The surface we are looking at belongs to a DUF11 domain-containing protein from Sphingomonadales. It is made of beta strands and a neighbouring loop, with hydrophobic side chains lying among charged ones, and a minibinder of 72 residues covers it. All the structures and binding outcomes here are computational estimates, and none has been measured.

Here is the target: MKSGAWLVALACMAAPQLAWARQEIRLERQMFVERVSTDINGRARRVLESAGRAESGDQLIFVVNWRNAGNRPIRNLAVTNAVPRGAQPDLTDPAMQVSVDGGARWGRLSDLWLPTALGGTRRAVPADITHIRWTVPDEISPGESGRLSYRATVR

And here is the starting binder: MKRIVRVSWDDLLDALLDAMENGEKEKEFELDDDVIVRAFMEDGRLYYDVTDKNGNSPYEVRDDFVEVIIDD

This is the structural model for those sequences.
């Protein structure tokens, strides 16, 4: 039997510095490559592959499953993902922020800037994006879970 | 008459992944009165398509929704 073990379980703690407050956010990250396939009858089907190799023009779908495994409510959960080299994320979701400097500054792409070699600044462009971040503003009760996703195009 | 039904991409993805978490090898479900999703697992891959109730589907997945054209 073939295993569909395309899930990768990651335990990533946002703000673990609250020592005795059991802030145990469990994160499980998945990445799918989406392609269109034509079956024997000429009908288009969509295929999601978790272990596939991404090629130029492919759509990537990143999924983060989160769960409050702790015993206290959590507010404003922030989930940060590094952007793979060559991927261009879709920034349509207003809850997303980006960083062009490795996570030092965050915002909408249009609000970000980078220093130039000549001592000035330039506006950030999509190719400068190093990280993306979502903030989930609702209060998350113990045992509560949810899912975040975003799309990116491989260049 | 043709009409367009739009389904949120996030809703579609949630439904697909929830079906898979229940260990189902294949599933058919309705996202709207007239929009049918068929999904199945094979060799670690999730296949799906979106159709009207007659099995026809010119649909397009966009960044935030799936459009299904229904020809009544």
């Amino acid at each position: 039997m073939k295993s569909g073990a395309w899930l990768v379980a990651l335990a990533c703690m946002a703000a673990p510095q609250l020592a005795w407050a059991r802030q145990e956010i469990r994160l499980e990250r998945q990445m799918f490559v989406e392609r269109v396939s034509t079956d024997i009858n000429g009908r288009a089907r969509r295929v999601l592959e978790s272990a596939g190799r991404a090629e130029s023009g492919d759509q990537l779908i990143f999924v983060v499953n989160w769960r409050n495994a702790g015993n206290r409510p959590i507010r404003n959960l922030a989930v940060t993902n590094a952007v793979p080299r060559g991927a261009q994320p879709d920034l349509t979701d207003p809850a997303m922020q980006v960083s062009v400097d490795g996570g030092a500054r965050w915002g909408r792409l249009s609000d970000l800037w980078l220093p130039t070699a000549l001592g000035g600044t330039r506006r950030a462009v999509p190719a400068d994006i190093t990280h993306i971040r979502w903030t989930v503003p609702d209060e998350i009760s113990p045992g509560e879970s949810g899912r975040l996703s975003y799309r990116a195009t491989v260049r | 008459m043709k009409r367009i039904v739009r389904v949120s991409w996030d809703d579609l993805l949630d439904a697909l992944l929830d079906a898979m978490e229940n260990g189902e090898k294949e599933k058919e479900f309705e996202l709207d009165d007239d929009v049918i999703v068929r999904a199945f697992m094979e060799d670690g891959r999730l296949y799906y398509d979106v159709t009207d109730k007659n099995g026809n589907s010119p649909y397009e997945v966009r960044d935030d929704f799936v459009e299904v054209i229904i020809d009544d």

Each mutant is built on the best design so far, which I call the reference, and is compared with it.

We begin with Glu42→Lys/Tyr48→Ala. The binder's Glu42, on strand 3, has no lasting contact with the target. Its Tyr48, on strand 4, hydrogen-bonds to target Glu34, lies against target Arg46 and pairs with that arginine's backbone. As a result of these replacements, predicted affinity is lost. The mutant cannot be placed on the target with confidence. Losing the ring is a plausible cause, though two things change at once.

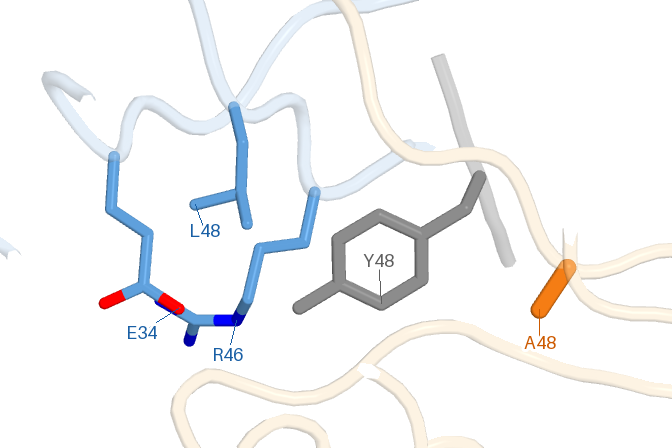
Tyr48→Ala, with the old side chain in gray, the new one in orange, and target Glu34, Arg46 and Leu48 in blue. Dashes in these pictures mark polar contacts in a single prediction; the text counts only contacts that most of the models share.

Now take Tyr48→Leu alone, at that same meeting point with target Glu34 and Arg46. This binder is predicted to underperform the reference. Again no reliable arrangement emerges. Leucine is hydrophobic but has neither ring nor hydroxyl, so greasy bulk seems insufficient here.

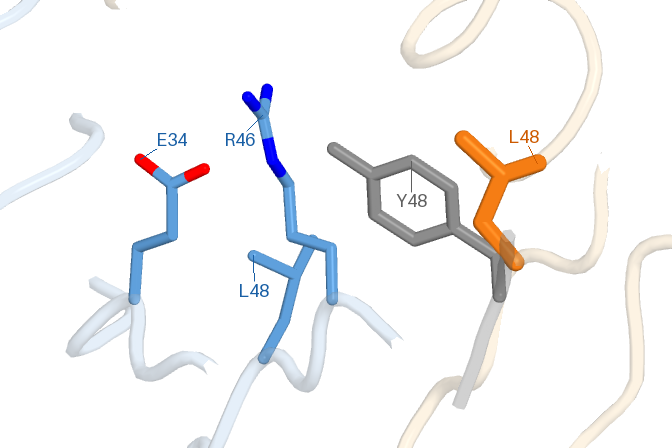
Tyr48→Leu beside target Glu34, Arg46 and Leu48.

Phe40→His changes a ring on strand 3 that rests against target Arg45. In this mutant, the modelled interaction is roughly preserved, and the reference stays. Histidine makes no steady contact, and binder Arg38 no longer sits near the like charge of target Arg43. The phenylalanine may contribute little, or its loss may be offset by less repulsion.

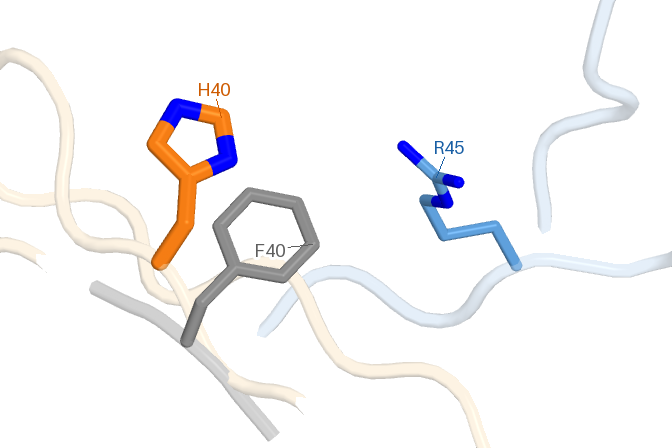
Phe40→His beside target Arg45.

Consider Asp14→Asn/Arg45→Lys. Binder Asp14, on helix 1, forms a salt bridge with target Arg147, while binder Arg45, on strand 4, touches target Val47 and pairs with the charge of target Glu49. If you make these replacements, predicted binding goes up, and this becomes the reference. Asn14 hydrogen-bonds to Arg147, Lys45 keeps the packing without the salt bridge, and binder Tyr48 now reaches target Leu48. That added packing may help, but neither replacement can be credited alone.

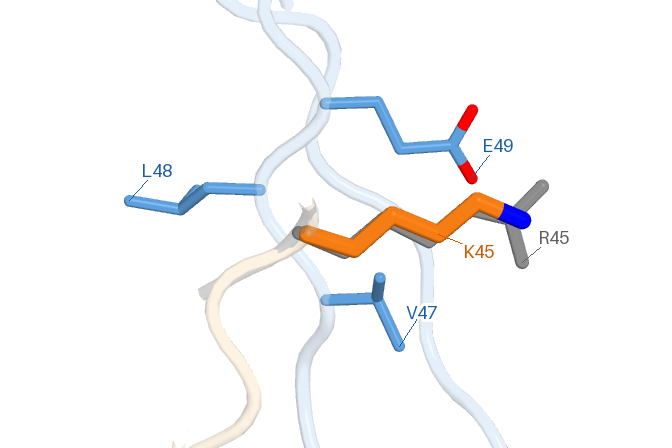
Arg45→Lys beside target Val47, Leu48 and Glu49.

Next comes Phe40→Leu/Tyr48→His. The phenylalanine leans on target Arg45, and the tyrosine engages target Glu34, Arg46 and Leu48. Under these replacements, computed affinity moves downward. Leu40 only grazes its partner, and His48 holds Arg46 but loses Glu34 and Leu48. Elsewhere, binder Asp10 lets go of target Ser149, and binder Asp63 stops resting on target Asp90. Histidine may be too short to do the tyrosine's whole job.

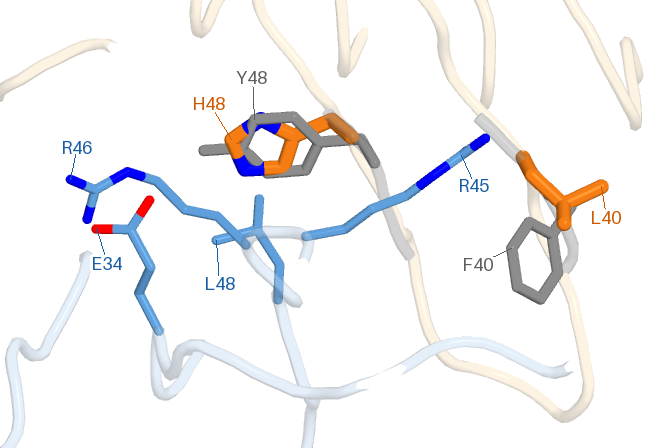
Tyr48→His and Phe40→Leu with target Glu34, Arg45, Arg46 and Leu48.

Leu46→Val/Tyr48→Leu/Asp49→Glu rewrites much of strand 4. Besides the tyrosine's contacts, this involves binder Leu46, which meets target Leu48 through packing and backbone pairing, and binder Asp49, which forms salt bridges with target Arg43 and Arg45. As a result, a great deal of predicted affinity is lost. There is no trustworthy complex to inspect. Tyr48→Leu was already unfavourable alone, and its companions may further disturb the paired strands.

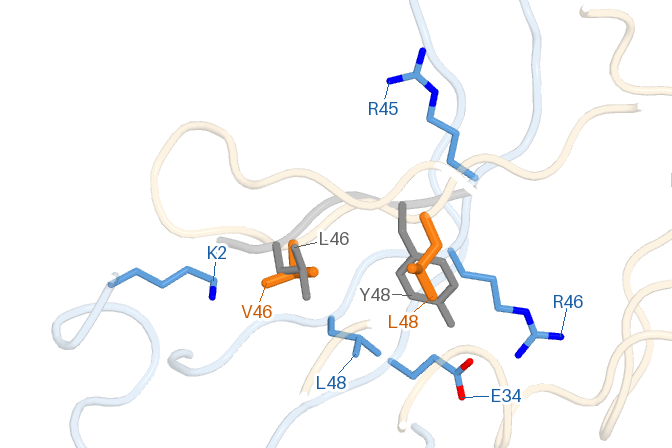
Tyr48→Leu and Leu46→Val with target Glu34, Arg45, Arg46 and Leu48.

In Trp9→Val/Phe40→Ile, the old tryptophan on helix 1 lies against target Ile61 and Arg151, and the old phenylalanine against target Arg45. This binder is expected to underperform the reference. Its position on the target becomes uncertain. Valine probably cannot cover what a broad indole covers, although the isoleucine may share the blame.

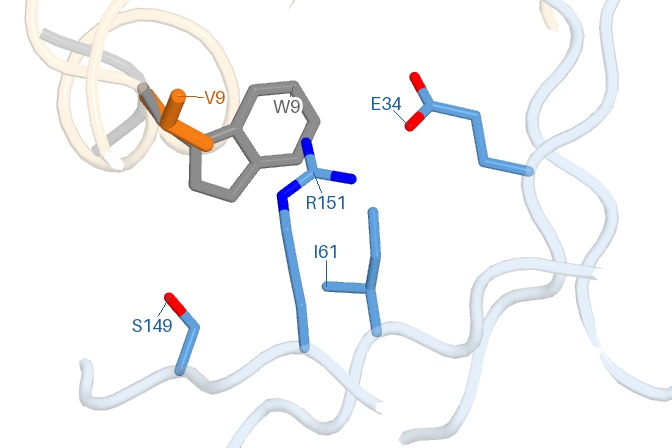
Trp9→Val with target Glu34, Ile61, Ser149 and Arg151.

Now look at Asp10→Lys/Asp63→Gly/Phe65→Ile. On the binder, Asp10 in helix 1 hydrogen-bonds to target Ser149, Asp63 in a loop presses against the similarly negative target Asp90, and Phe65 on strand 6 has no regular target partner. In this mutant, the predicted interaction is greatly strengthened, and all three replacements carry forward.

Lys10 forms a salt bridge with target Asp93, and the Gly63 backbone hydrogen-bonds to target Arg151. Binder Tyr59 gains a hydrogen bond to target Arg46, while binder Val61 shifts from that arginine to Arg151. A better charge match with the target's acidic loop is the likely explanation, even though binder Asp64 now approaches Asp93. We cannot separate the individual contributions.

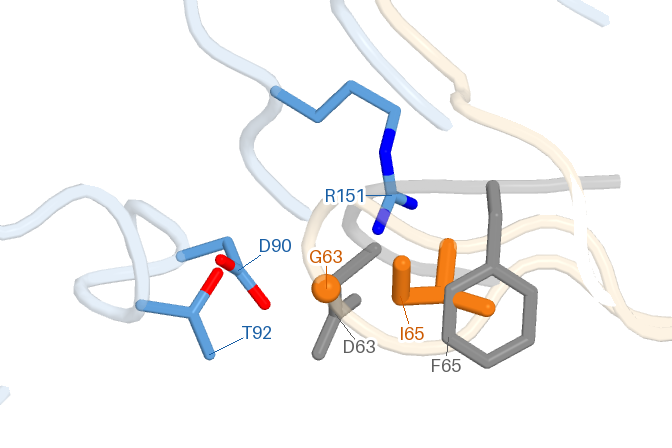
Asp63→Gly and Phe65→Ile with target Asp90, Thr92 and Arg151.

Val61→Ile enlarges the strand 5 residue that now touches target Arg151. If you make this replacement, computed binding goes up, giving us a new reference. The isoleucine contacts both Arg46 and Arg151 of the target. Binder Trp9 picks up target Tyr150, while binder Met20 eases off target Phe32. Arginines have long hydrocarbon stems, and the extra carbon probably fills space between them.

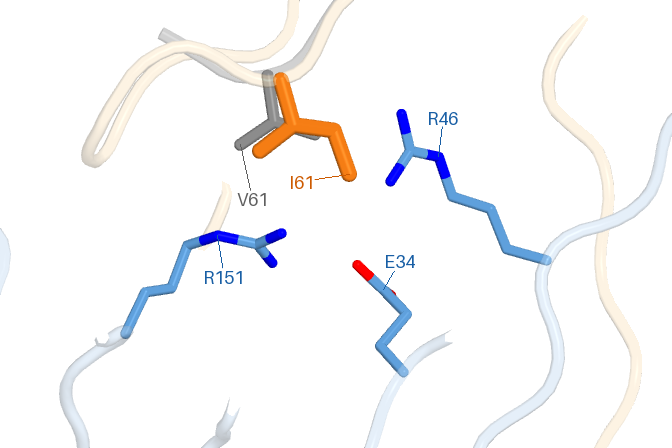
Val61→Ile with target Glu34, Arg46 and Arg151.

Back on helix 1, we have Leu13→Ile/Ala15→Lys. The leucine sits against target Ile61, and the alanine has no persistent target contact. Under these replacements, predicted affinity hardly moves, so we keep the reference. Ile13 retains the packing and Lys15 finds no partner, which suggests a largely unchanged interface.

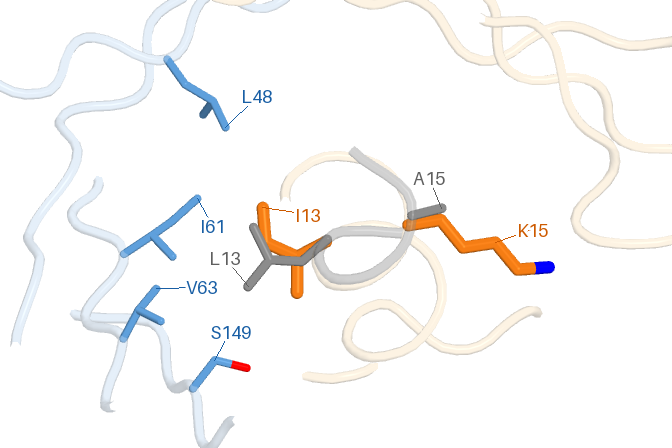
Leu13→Ile and Ala15→Lys with target Leu48, Ile61, Val63 and Ser149.

Leu13→Arg changes that same neighbour of target Ile61. As a result, predicted affinity falls sharply. The arginine leaves Ile61 to lie against target Ser149 and hydrogen-bond with it. Meanwhile binder Lys10 loses its bond to that serine's backbone, and binder Trp9 loses target Tyr150. A new hydrogen bond apparently cannot pay for putting a charge on a hydrophobic patch.

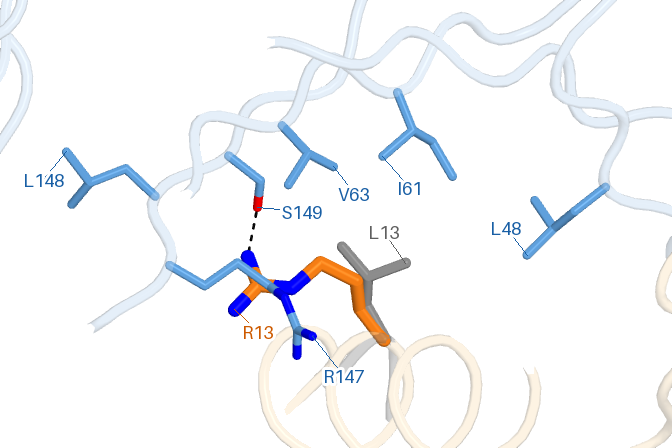
Leu13→Arg with target Leu48, Ile61, Val63, Arg147 and Ser149.

Take Lys10→Glu/Leu13→Val/Asp49→Tyr. In the reference, the lysine engages target Asp93 and Ser149, the leucine meets target Ile61, and the aspartate now just brushes target Ala44 and Arg45. This binder is predicted to underperform the reference by a wide margin. Glu10 faces the like charge of Asp93, Val13 still touches Ile61, and Tyr49 spreads over target Asp39, Arg43 and Arg45, hydrogen-bonding to the aspartate. Binder Tyr47 takes over from Phe40 against target Arg45, and binder Tyr48 loses target Leu48. I suspect the charge reversal, but it is not tested alone.

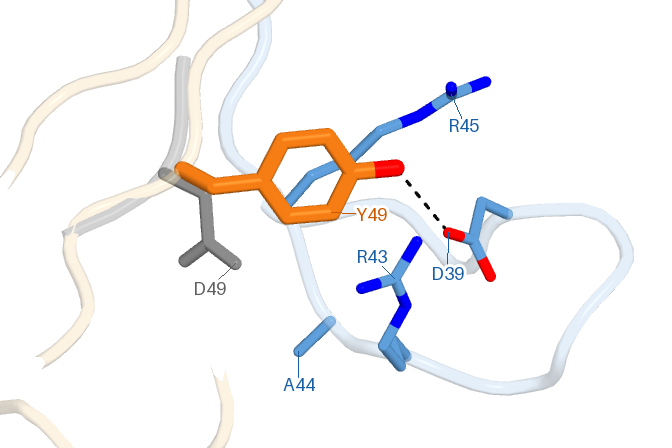
Asp49→Tyr with target Asp39, Arg43, Ala44 and Arg45.

Leu13→Ile/Met20→Ile alters the leucine against target Ile61 and a methionine that skims target Phe32. In this mutant, the computed interaction is about preserved, and the reference stands. Each isoleucine does much as its predecessor did, which probably explains the tie, although binder Asn14 loses its hydrogen bond to target Arg147.

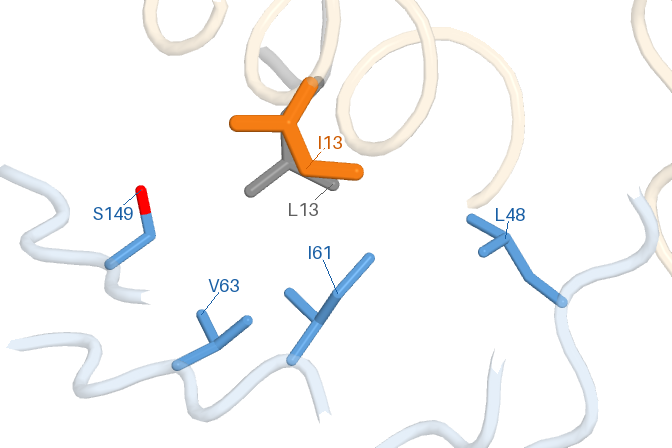
Leu13→Ile with target Leu48, Ile61, Val63 and Ser149.

Asn14→Gln/Tyr48→Gln involves that bond to target Arg147, along with the tyrosine's hold on target Glu34, Arg46 and Leu48. If you make these replacements, predicted binding goes down steeply. No dependable binding geometry remains. Glutamine can hydrogen-bond but has no aromatic face, which fits the earlier losses at binder position 48, though the longer side chain at 14 could also matter.

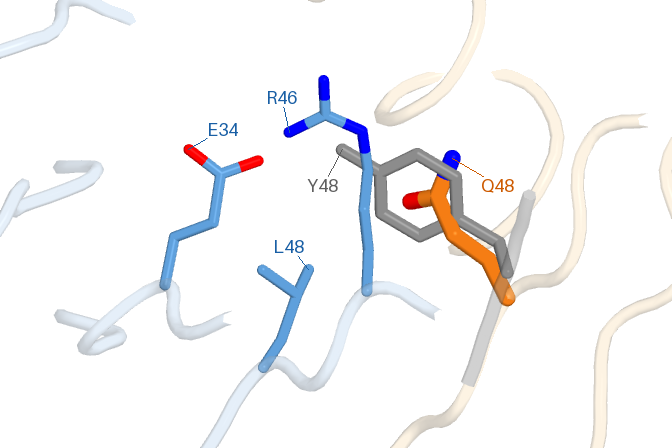
Tyr48→Gln with target Glu34, Arg46 and Leu48.

On strand 4, Lys45→Ile/Tyr47→Trp changes two residues that rest on target Val47, the lysine also touching target Glu49. Under these replacements, modelled affinity stays about level, and neither is kept. Ile45 retains only Glu49, while Trp47 extends across target Ser37, Thr38, Asp39, Arg45 and Val47. The wider footprint may add little, or the two changes may cancel.

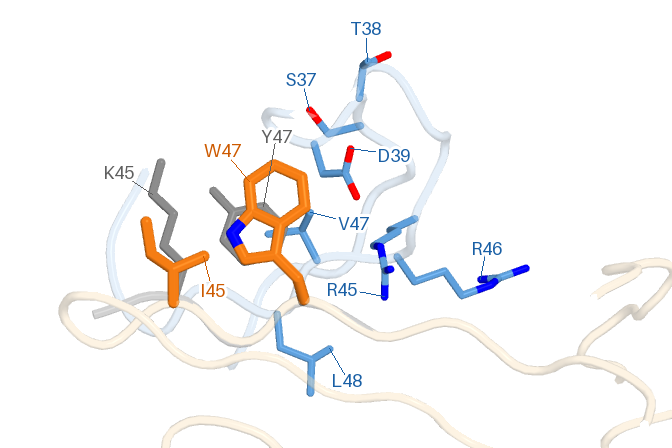
Tyr47→Trp and Lys45→Ile with target Ser37, Thr38, Asp39, Arg45 and Val47.

Leu13→Gly brings us back to the helix 1 side chain lying on target Ile61. As a result of this replacement, much of the predicted affinity is lost. Glycine makes no lasting contact, binder Trp9 comes away from target Ser149 and Tyr150, and binder Asp64 loses a backbone hydrogen bond to target Thr92. Binder Tyr48 gains packing against target Glu34, and binder Gly63 a backbone bond to target Arg151, apparently without making up the difference. Glycine probably leaves a cavity and may also loosen the helix.

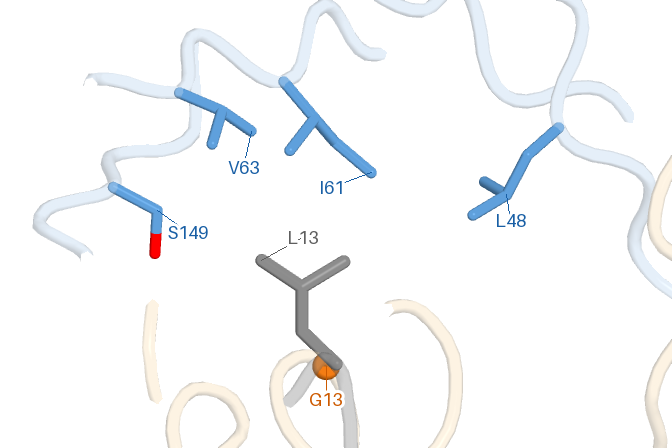
Leu13→Gly with target Leu48, Ile61, Val63 and Ser149.

In Leu17→Met/Asp49→Glu, the helix 1 leucine nestles against target Phe32, Val63 and Arg147, and the aspartate lightly touches target Ala44 and Arg45. This binder is predicted to roughly match the reference, which stays. Met17 gives up Val63, while binder Met20 settles onto Phe32. Glu49 forms a salt bridge with target Arg45 but also nears the negative target Asp39. Gains and losses plausibly balance.

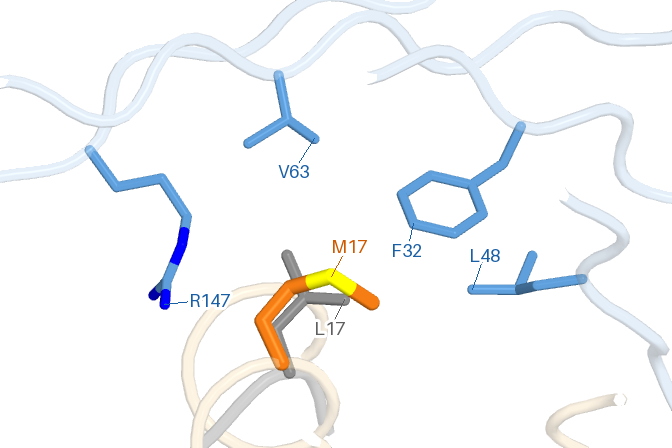
Leu17→Met with target Phe32, Leu48, Val63 and Arg147.

The best design overall carries Asp10→Lys/Asp14→Asn/Arg45→Lys/Val61→Ile/Asp63→Gly/Phe65→Ile. Its interface is confidently modelled, and it is predicted to bind far better than the starting binder.

Here is its sequence: MKRIVRVSWKDLLNALLDAMENGEKEKEFELDDDVIVRAFMEDGKLYYDVTDKNGNSPYEIRGDIVEVIIDD

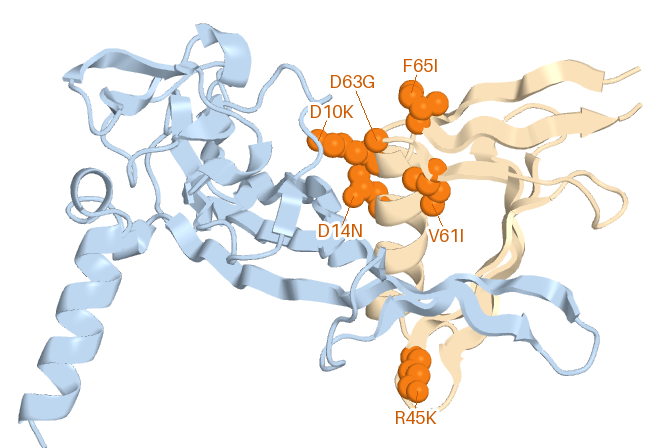
The final complex, with the target in pale blue, the binder in pale orange, and the side chains that differ from the start as orange spheres.

So what does this target want? The predictions favour a binder strand that pairs with the backbone of target Arg46 and Leu48, with tyrosine at binder position 48 supplying both a ring and a hydrogen bond to target Glu34. On the binder's helix, they favour tryptophan at 9 and medium-sized hydrophobic side chains at 13 and 17, covering target Ile61, Val63 and Phe32, with polar or acidic neighbours facing target Arg147. Isoleucine at binder position 61 suits the space between two target arginines. Near the target's acidic loop, lysine at binder position 10 and glycine at 63 are favoured, though they are only introduced together.

They disfavour arginine or glycine at binder position 13, every tested mutant lacking Tyr48, and probably acidic side chains at binder positions 10 and 63, facing target Asp93 and Asp90.